# Reshaping a nanobody against an Acinetobacter transcriptional regulator

The surface this nanobody covers on its target, a transcriptional regulator from Acinetobacter, is largely helical, with nonpolar patches lying among arginines and lysines.

Target sequence: MQNLKEINRAELAKRRKDIFESLKPEDQIKLRKFQATIRVQFCNQQAAAEAFDCSQGSISRYLSGEVPVPYNVARRLEELTNGAIKVDQILRD

Starting nanobody: QVQLQESGGGLVQPGSSLRLSCAASGFTFEDYDMHWVRQAPGKGPEWVSIIFADDGTTNYATSVKGRFSISRDNPSKTLYLQMNSLRPEDSAVYYCARAALYFDVTNDNFDNFGYRGQGTQVTVSS

The two are predicted to dock like this:
């Protein structure tokens, strides 16, 4: 049971690394900016989820790059950082 | 090999200022986002500030915003942290860190620093 869990975590980690590496360079920069901003602003993913009124699973998928950061989350970050991080630095596409 | 060496820490009174420096070598310094991270005894690490490589944008933890200023000098491959209005709760070992390329989303505590130096001790005591 523990070995199967560890294998599943390794498969998830590889998939998420592959997702990041598949992004265009511009989108990698945006994702890294999101990741770093969340880490500076929040002590954990649950705190970020509460601040954005979403699930921890949603925050995790935004952080991995599996799901693009939605506009409402990017706008909230701009507010929290007093404009230091802008929406267009976070939104992909 | 990536090397980061922090300096400038010390023992100071509350209200004092200190400027930390970090000498970087072994990588293309100007291409990497850089961080200051601090760790007090018995506590988890706290990400204090970041400066982004692409545009020089800075971001600060709420606990230090308005008092601390991060900057970099790419020609000298040096990162700085200007710390003003120091408080006892700022006492910690301060690390210069090169940002990790990949964020491990299975880790709930945000504790991956990437590459870091040995740290410099800052102690604020009356």

Every structure and binding effect here is computed, and none is measured at the bench. Residues are numbered sequentially along each chain, without an antibody scheme. Each mutant is built on and compared with the template, the best design so far.

## Asp33Tyr

Does Asp33Tyr strengthen the binder's hold on the target? No, predicted binding gets far weaker. In CDR1, Asp33 forms a salt bridge with target Arg32. Tyrosine removes the charge and adds bulk, and either could matter, since the mutant has no reliably modelled pose.

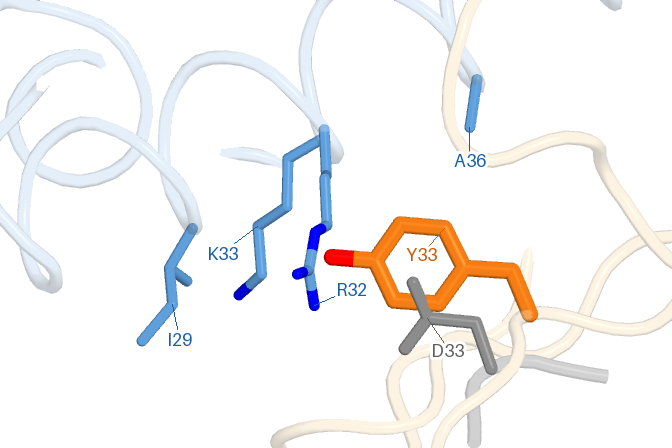
Asp33Tyr, with the old side chain gray, the new one orange, and target Ile29, Arg32, Lys33 and Ala36 blue. The close-ups each come from a single predicted structure, whose polar contacts are dashed; the text follows the consensus of the predictions, so the two can differ.

## Phe52Asp

Does Phe52Asp show enhanced affinity over the template? No, predicted affinity is greatly diminished. Phe52 in CDR2 rests against target Lys33, Ala36 and Ile85. The mutant cannot be placed with confidence, suggesting that a small carboxylate cannot replace this nonpolar packing, even beside a lysine.

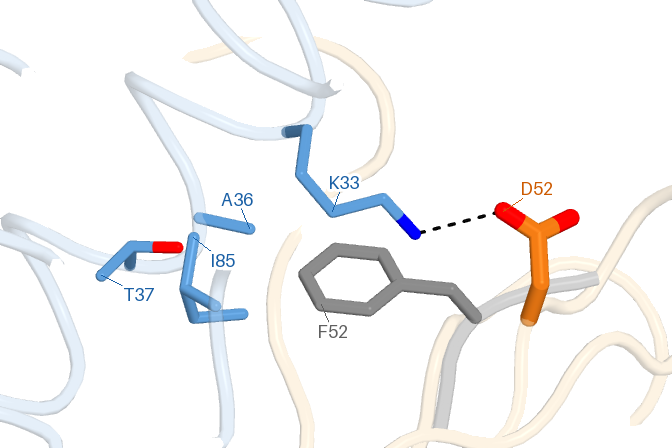
Phe52Asp beside target Lys33, Ala36, Thr37 and Ile85.

## Ala99Trp

Would swapping in Ala99Trp be an upgrade? No, the prediction is more of a wash. Ala99 in CDR3 makes no lasting contact, whereas tryptophan reaches target Gln35 and Ala36. Other contacts appear too, but binder Phe103 leaves target Leu63, perhaps cancelling the gains. Alanine stays.

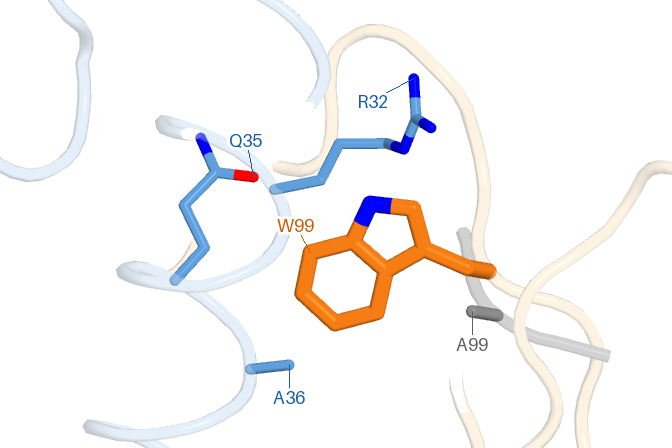
Ala99Trp with target Arg32, Gln35 and Ala36.

## Phe52Trp/Phe103Thr/Asp108Thr

Would you expect Phe52Trp/Phe103Thr/Asp108Thr to destabilise the complex? Yes, it is predicted to be severely destabilised. Besides enlarging the CDR2 ring, this removes the CDR3 ring lying on target Gln35 and Leu63 and alters the loosely engaged Asp108. No dependable pose emerges, and this mutant alone cannot apportion blame.

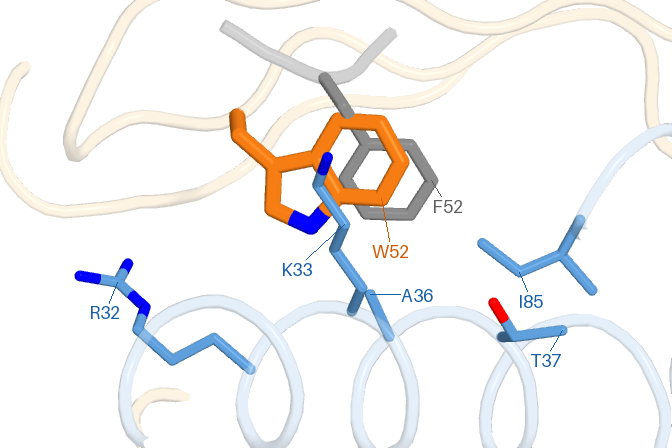
Phe52Trp among target Arg32, Lys33, Ala36 and Ile85.

## Phe52Trp

What is the expected outcome of Phe52Trp alone? Binding is likely much impaired, again with no trustworthy pose. This mutation is therefore damaging by itself. Tryptophan remains aromatic, but may be too large for the space by target Lys33, Ala36 and Ile85.

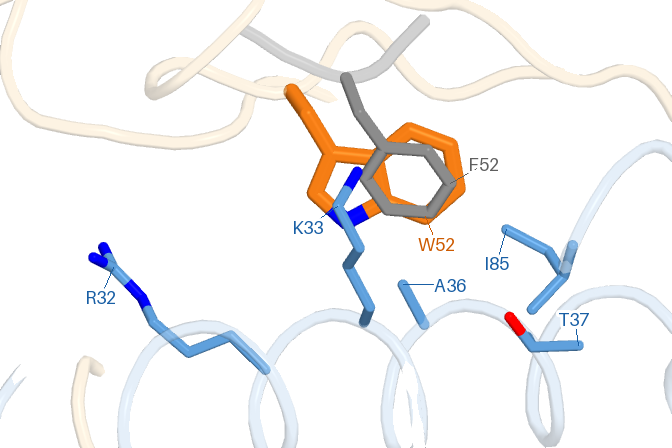
Phe52Trp with target Lys33, Ala36, Thr37 and Ile85.

## Phe103Pro/Asp108Asn/Asn112Ala

How would Phe103Pro/Asp108Asn/Asn112Ala change the interaction? It is predicted to weaken it sharply, leaving the binder's placement uncertain. Asp108 and Asn112 only graze the target, so losing the Phe103 ring from target Gln35 and Leu63 is a plausible cause, though not an isolated one.

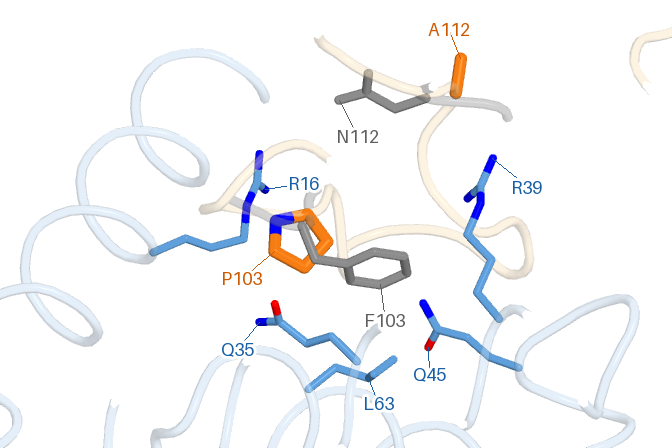
Phe103Pro and Asn112Ala with target Gln35, Arg39 and Leu63.

## Asn107Phe

Does Asn107Phe tighten the binder's grip? No, predicted binding stays roughly where it was. Asn107 in CDR3 brushes target Gln45, while phenylalanine leans on target Arg39. Binder Phe103 loses target Leu63, in what may be an even trade, and the template is unchanged.

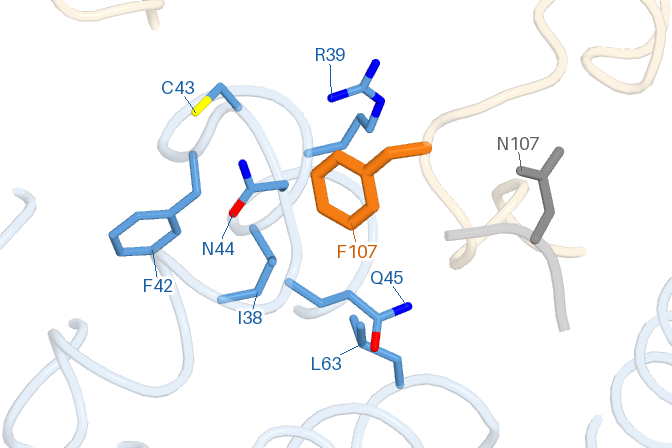
Asn107Phe, with the binders superimposed, near target Arg39, Gln45 and Leu63.

## Phe52Tyr

Does Phe52Tyr enhance affinity? No, computed affinity is diminished. The ring keeps target Lys33 and Ile85 and hydrogen-bonds to Thr37, but leaves Ala36. Binder Asn59 and Tyr60 also lose their hydrogen bonds to target Gln41. Accommodating even a hydroxyl here seems to shift the surrounding interface.

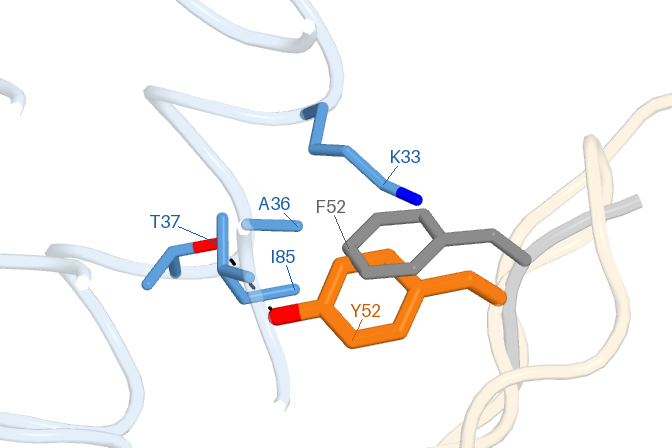
Phe52Tyr beside target Lys33, Ala36, Thr37 and Ile85.

## Ala99Glu

Would introducing Ala99Glu be an upgrade? Yes, a predicted upgrade. A previously idle position now forms a salt bridge with target Arg39. Binder His35 and Ile50 settle against target Ala36, and binder Tyr102 hydrogen-bonds to target Glu21. Complementary charge apparently offers what tryptophan's bulk does not. This mutant becomes the template.

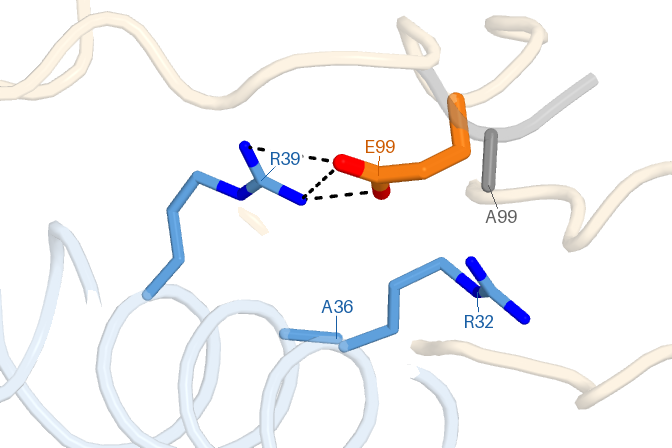
Ala99Glu with target Arg32, Ala36 and Arg39.

## Val105Trp

Would you expect Val105Trp to destabilise the complex? Yes, the modelled complex is less stable. Val105 in CDR3 sits against target Leu63 and Ser64. Tryptophan retains the backbone hydrogen bond to target Gln45 and reaches Arg16, but gives up Ser64. Binder His35 and Ile50 lose packing, so the bulk may displace the binder.

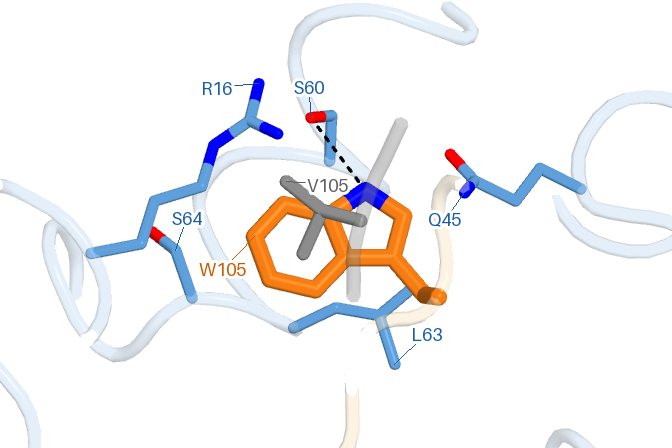
Val105Trp among target Arg16, Gln45, Leu63 and Ser64.

## Asp104Thr/Asn107Asp/Phe110Val

How should Asp104Thr/Asn107Asp/Phe110Val compare with the template? Binding is expected to be heavily impaired. In CDR3, Phe110 spans target Ile38, Arg39, Cys43, Asn44 and Gln45, and valine holds none of them. Thr104 trades a salt bridge with target Arg16 for a backbone hydrogen bond to Arg39, while Asp107 stays peripheral. The lost ring and salt bridge could both contribute.

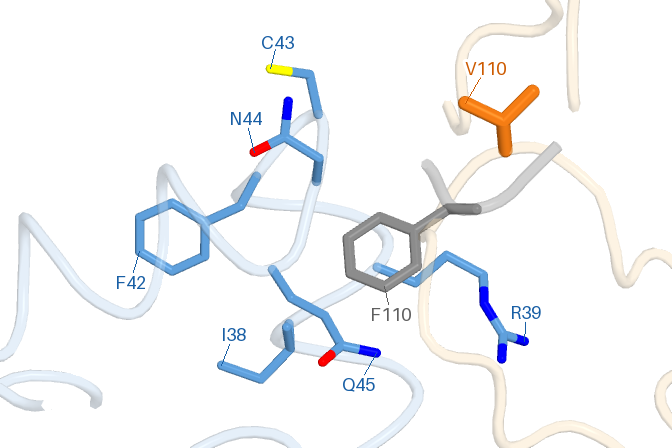
Phe110Val with target Ile38, Arg39 and Phe42 through Gln45.

## Asp54Met

How would Asp54Met change the interaction? It would weaken it, by this prediction. Asp54 in CDR2 pairs with target Lys33, whereas methionine lies against target Pro25, Gln28 and Ile29. Although binder Asp33 regains its bridge to target Arg32, the gains seem not to repay the lost charge pair and packing on target Ala36.

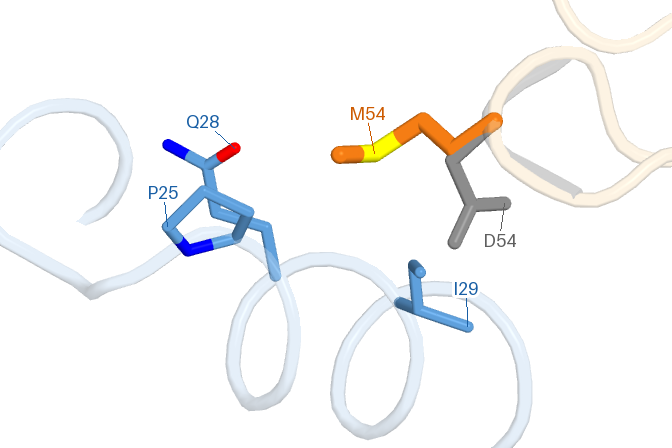
Asp54Met, with the binders superimposed, near target Pro25, Gln28 and Ile29.

## Ile50Arg

Does Ile50Arg strengthen the binder's hold? No, predicted binding gets much weaker, and no convincing pose remains. Ile50 in CDR2 covers target Ala36 and Val40. A long, positive side chain probably suits neither this nonpolar patch nor its basic surroundings.

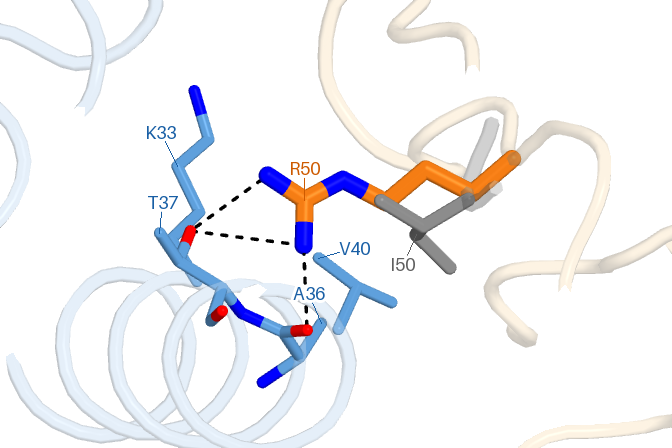
Ile50Arg beside target Lys33, Ala36, Thr37 and Val40.

## Ile50Ala/Leu101Phe/Phe110Leu

Does Ile50Ala/Leu101Phe/Phe110Leu show enhanced affinity? No, predicted affinity is diminished. Phe101 in CDR3 gains packing against target Phe20 and Arg32, but Ala50 has no stable contact and Leu110 only skims target Arg39. Shrinking those nonpolar side chains may outweigh the gain.

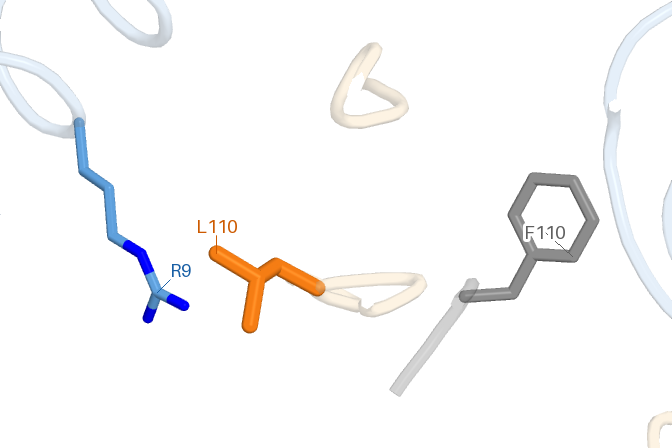
Phe110Leu, with the binders superimposed, and target Arg9.

## Leu101Arg/Thr106Ser/Asn107Ser

Would swapping in Leu101Arg/Thr106Ser/Asn107Ser be an upgrade? Yes, it is computed to be one. Leu101 hardly reaches target Phe20. Arginine lies along it, forms a salt bridge with target Glu21 and makes a backbone hydrogen bond to target Arg32, despite their like charges. The serines remain marginal, making arginine the likely but unproven contributor. All three mutations join the template.

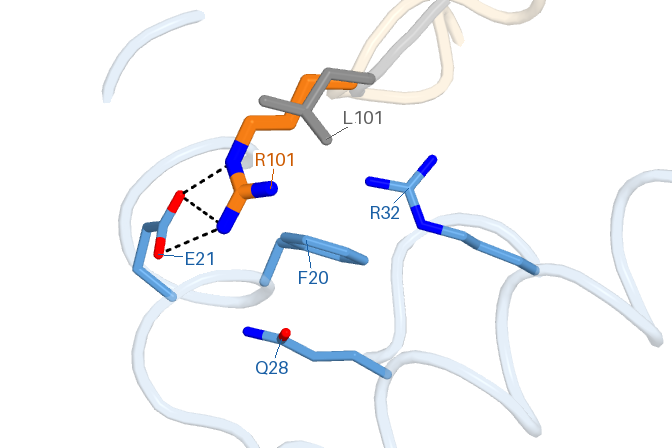
Leu101Arg among target Phe20, Glu21, Gln28 and Arg32.

## Phe103Trp

Would you expect Phe103Trp to destabilise the complex? Yes, the predicted loss is large. Phe103 nestles among target Gln35, Arg39 and Leu63, but tryptophan ends up on Lys17 instead, and binder Arg101 leaves target Phe20. In this version of the loop, the larger ring seems unable to settle into the original site.

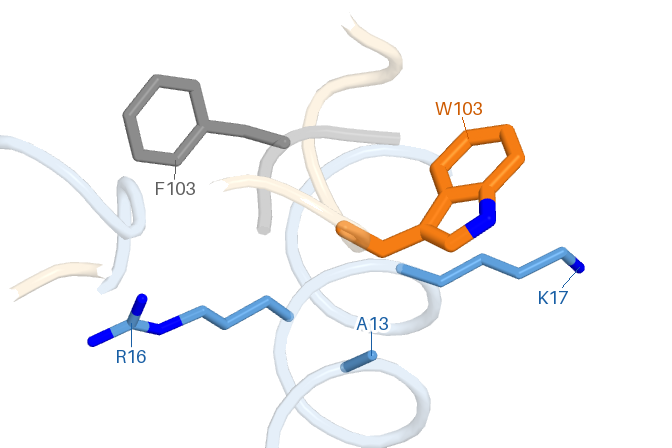
Phe103Trp, with the binders superimposed, near target Ala13, Arg16 and Lys17.

## Ala100Pro/Phe103Trp/Val105Pro

What is the expected outcome of Ala100Pro/Phe103Trp/Val105Pro? Predicted binding improves, and this becomes the template. Trp103 now occupies the site formed by target Gln35, Arg39 and Leu63. Pro100 makes only glancing contact, while Pro105 keeps target Gln45, Leu63 and Ser64. Since tryptophan alone fares badly, one or both prolines appear to make the difference, perhaps by stiffening CDR3 in a suitable shape.

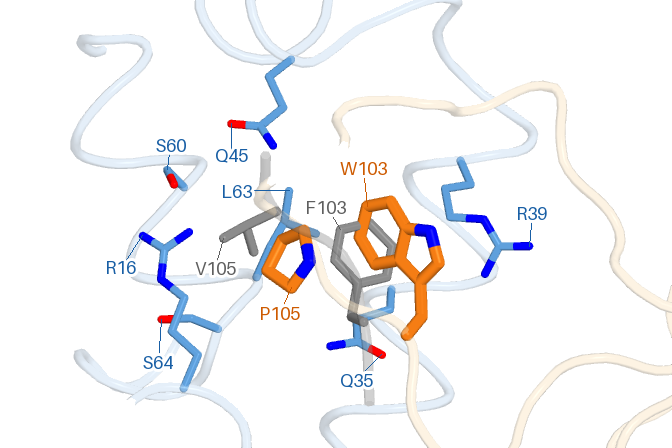
Val105Pro and Phe103Trp with target Gln35, Arg39, Gln45, Leu63 and Ser64.

## Trp103Ile

How would Trp103Ile change the interaction? It is predicted to weaken it. Isoleucine still meets target Gln35 and Arg39 and adds a backbone hydrogen bond to Gln35, but appears too short to reach Leu63. Tryptophan stays.

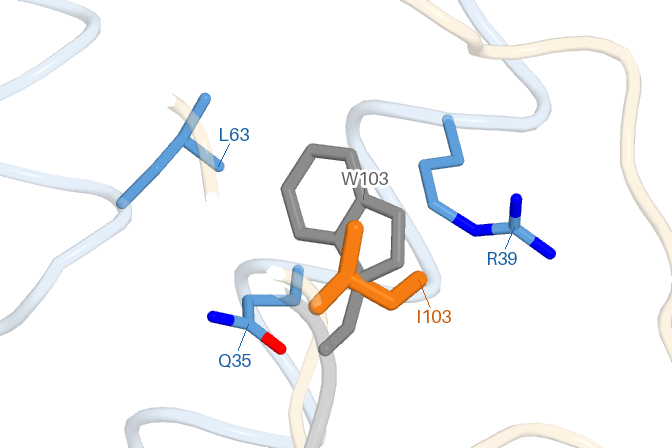
Trp103Ile beside target Gln35, Arg39 and Leu63.

## What this target wants from a binder

The best design carries Ala99Glu/Ala100Pro/Leu101Arg/Phe103Trp/Val105Pro/Thr106Ser/Asn107Ser, all in CDR3. It is predicted to bind far better than the starting nanobody, with a confidently modelled interface.

Final sequence: QVQLQESGGGLVQPGSSLRLSCAASGFTFEDYDMHWVRQAPGKGPEWVSIIFADDGTTNYATSVKGRFSISRDNPSKTLYLQMNSLRPEDSAVYYCAREPRYWDPSSDNFDNFGYRGQGTQVTVSS

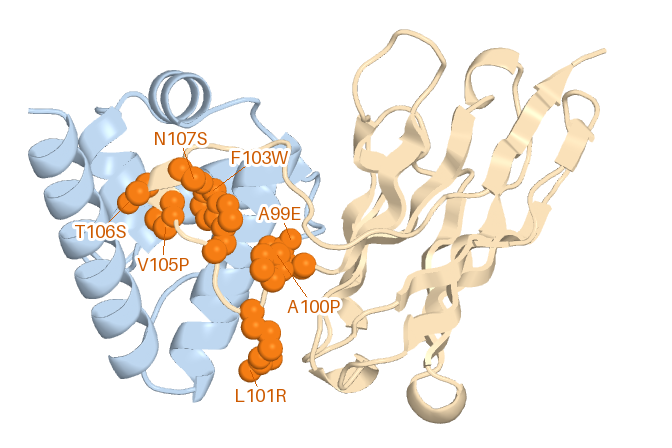
The final complex, with the target pale blue, the binder pale orange and the mutated side chains as orange spheres.

The predictions favor closely fitted aromatic rings on the binder: Phe52 against target Ala36 and Ile85, Phe110 across target Ile38, Arg39 and the following loop, and a ring at 103 that reaches target Leu63. Tryptophan is favored at 103 only in the mutant that also has Pro100 and Pro105.

Around these rings, the predictions favor complementary charges, with binder Asp54 facing target Lys33, binder Glu99 facing target Arg39, and aspartate retained at 33. Binder Arg101 belongs to a favored combination, although its salt bridge to target Glu21 does not persist in the final model.

The changes to avoid, on these predictions, are replacing Phe52, putting positive charge at 50, adding bulky rings at 33 or 105, and shrinking 103 or, probably, 110. A new contact seems to offer little when it costs packing elsewhere.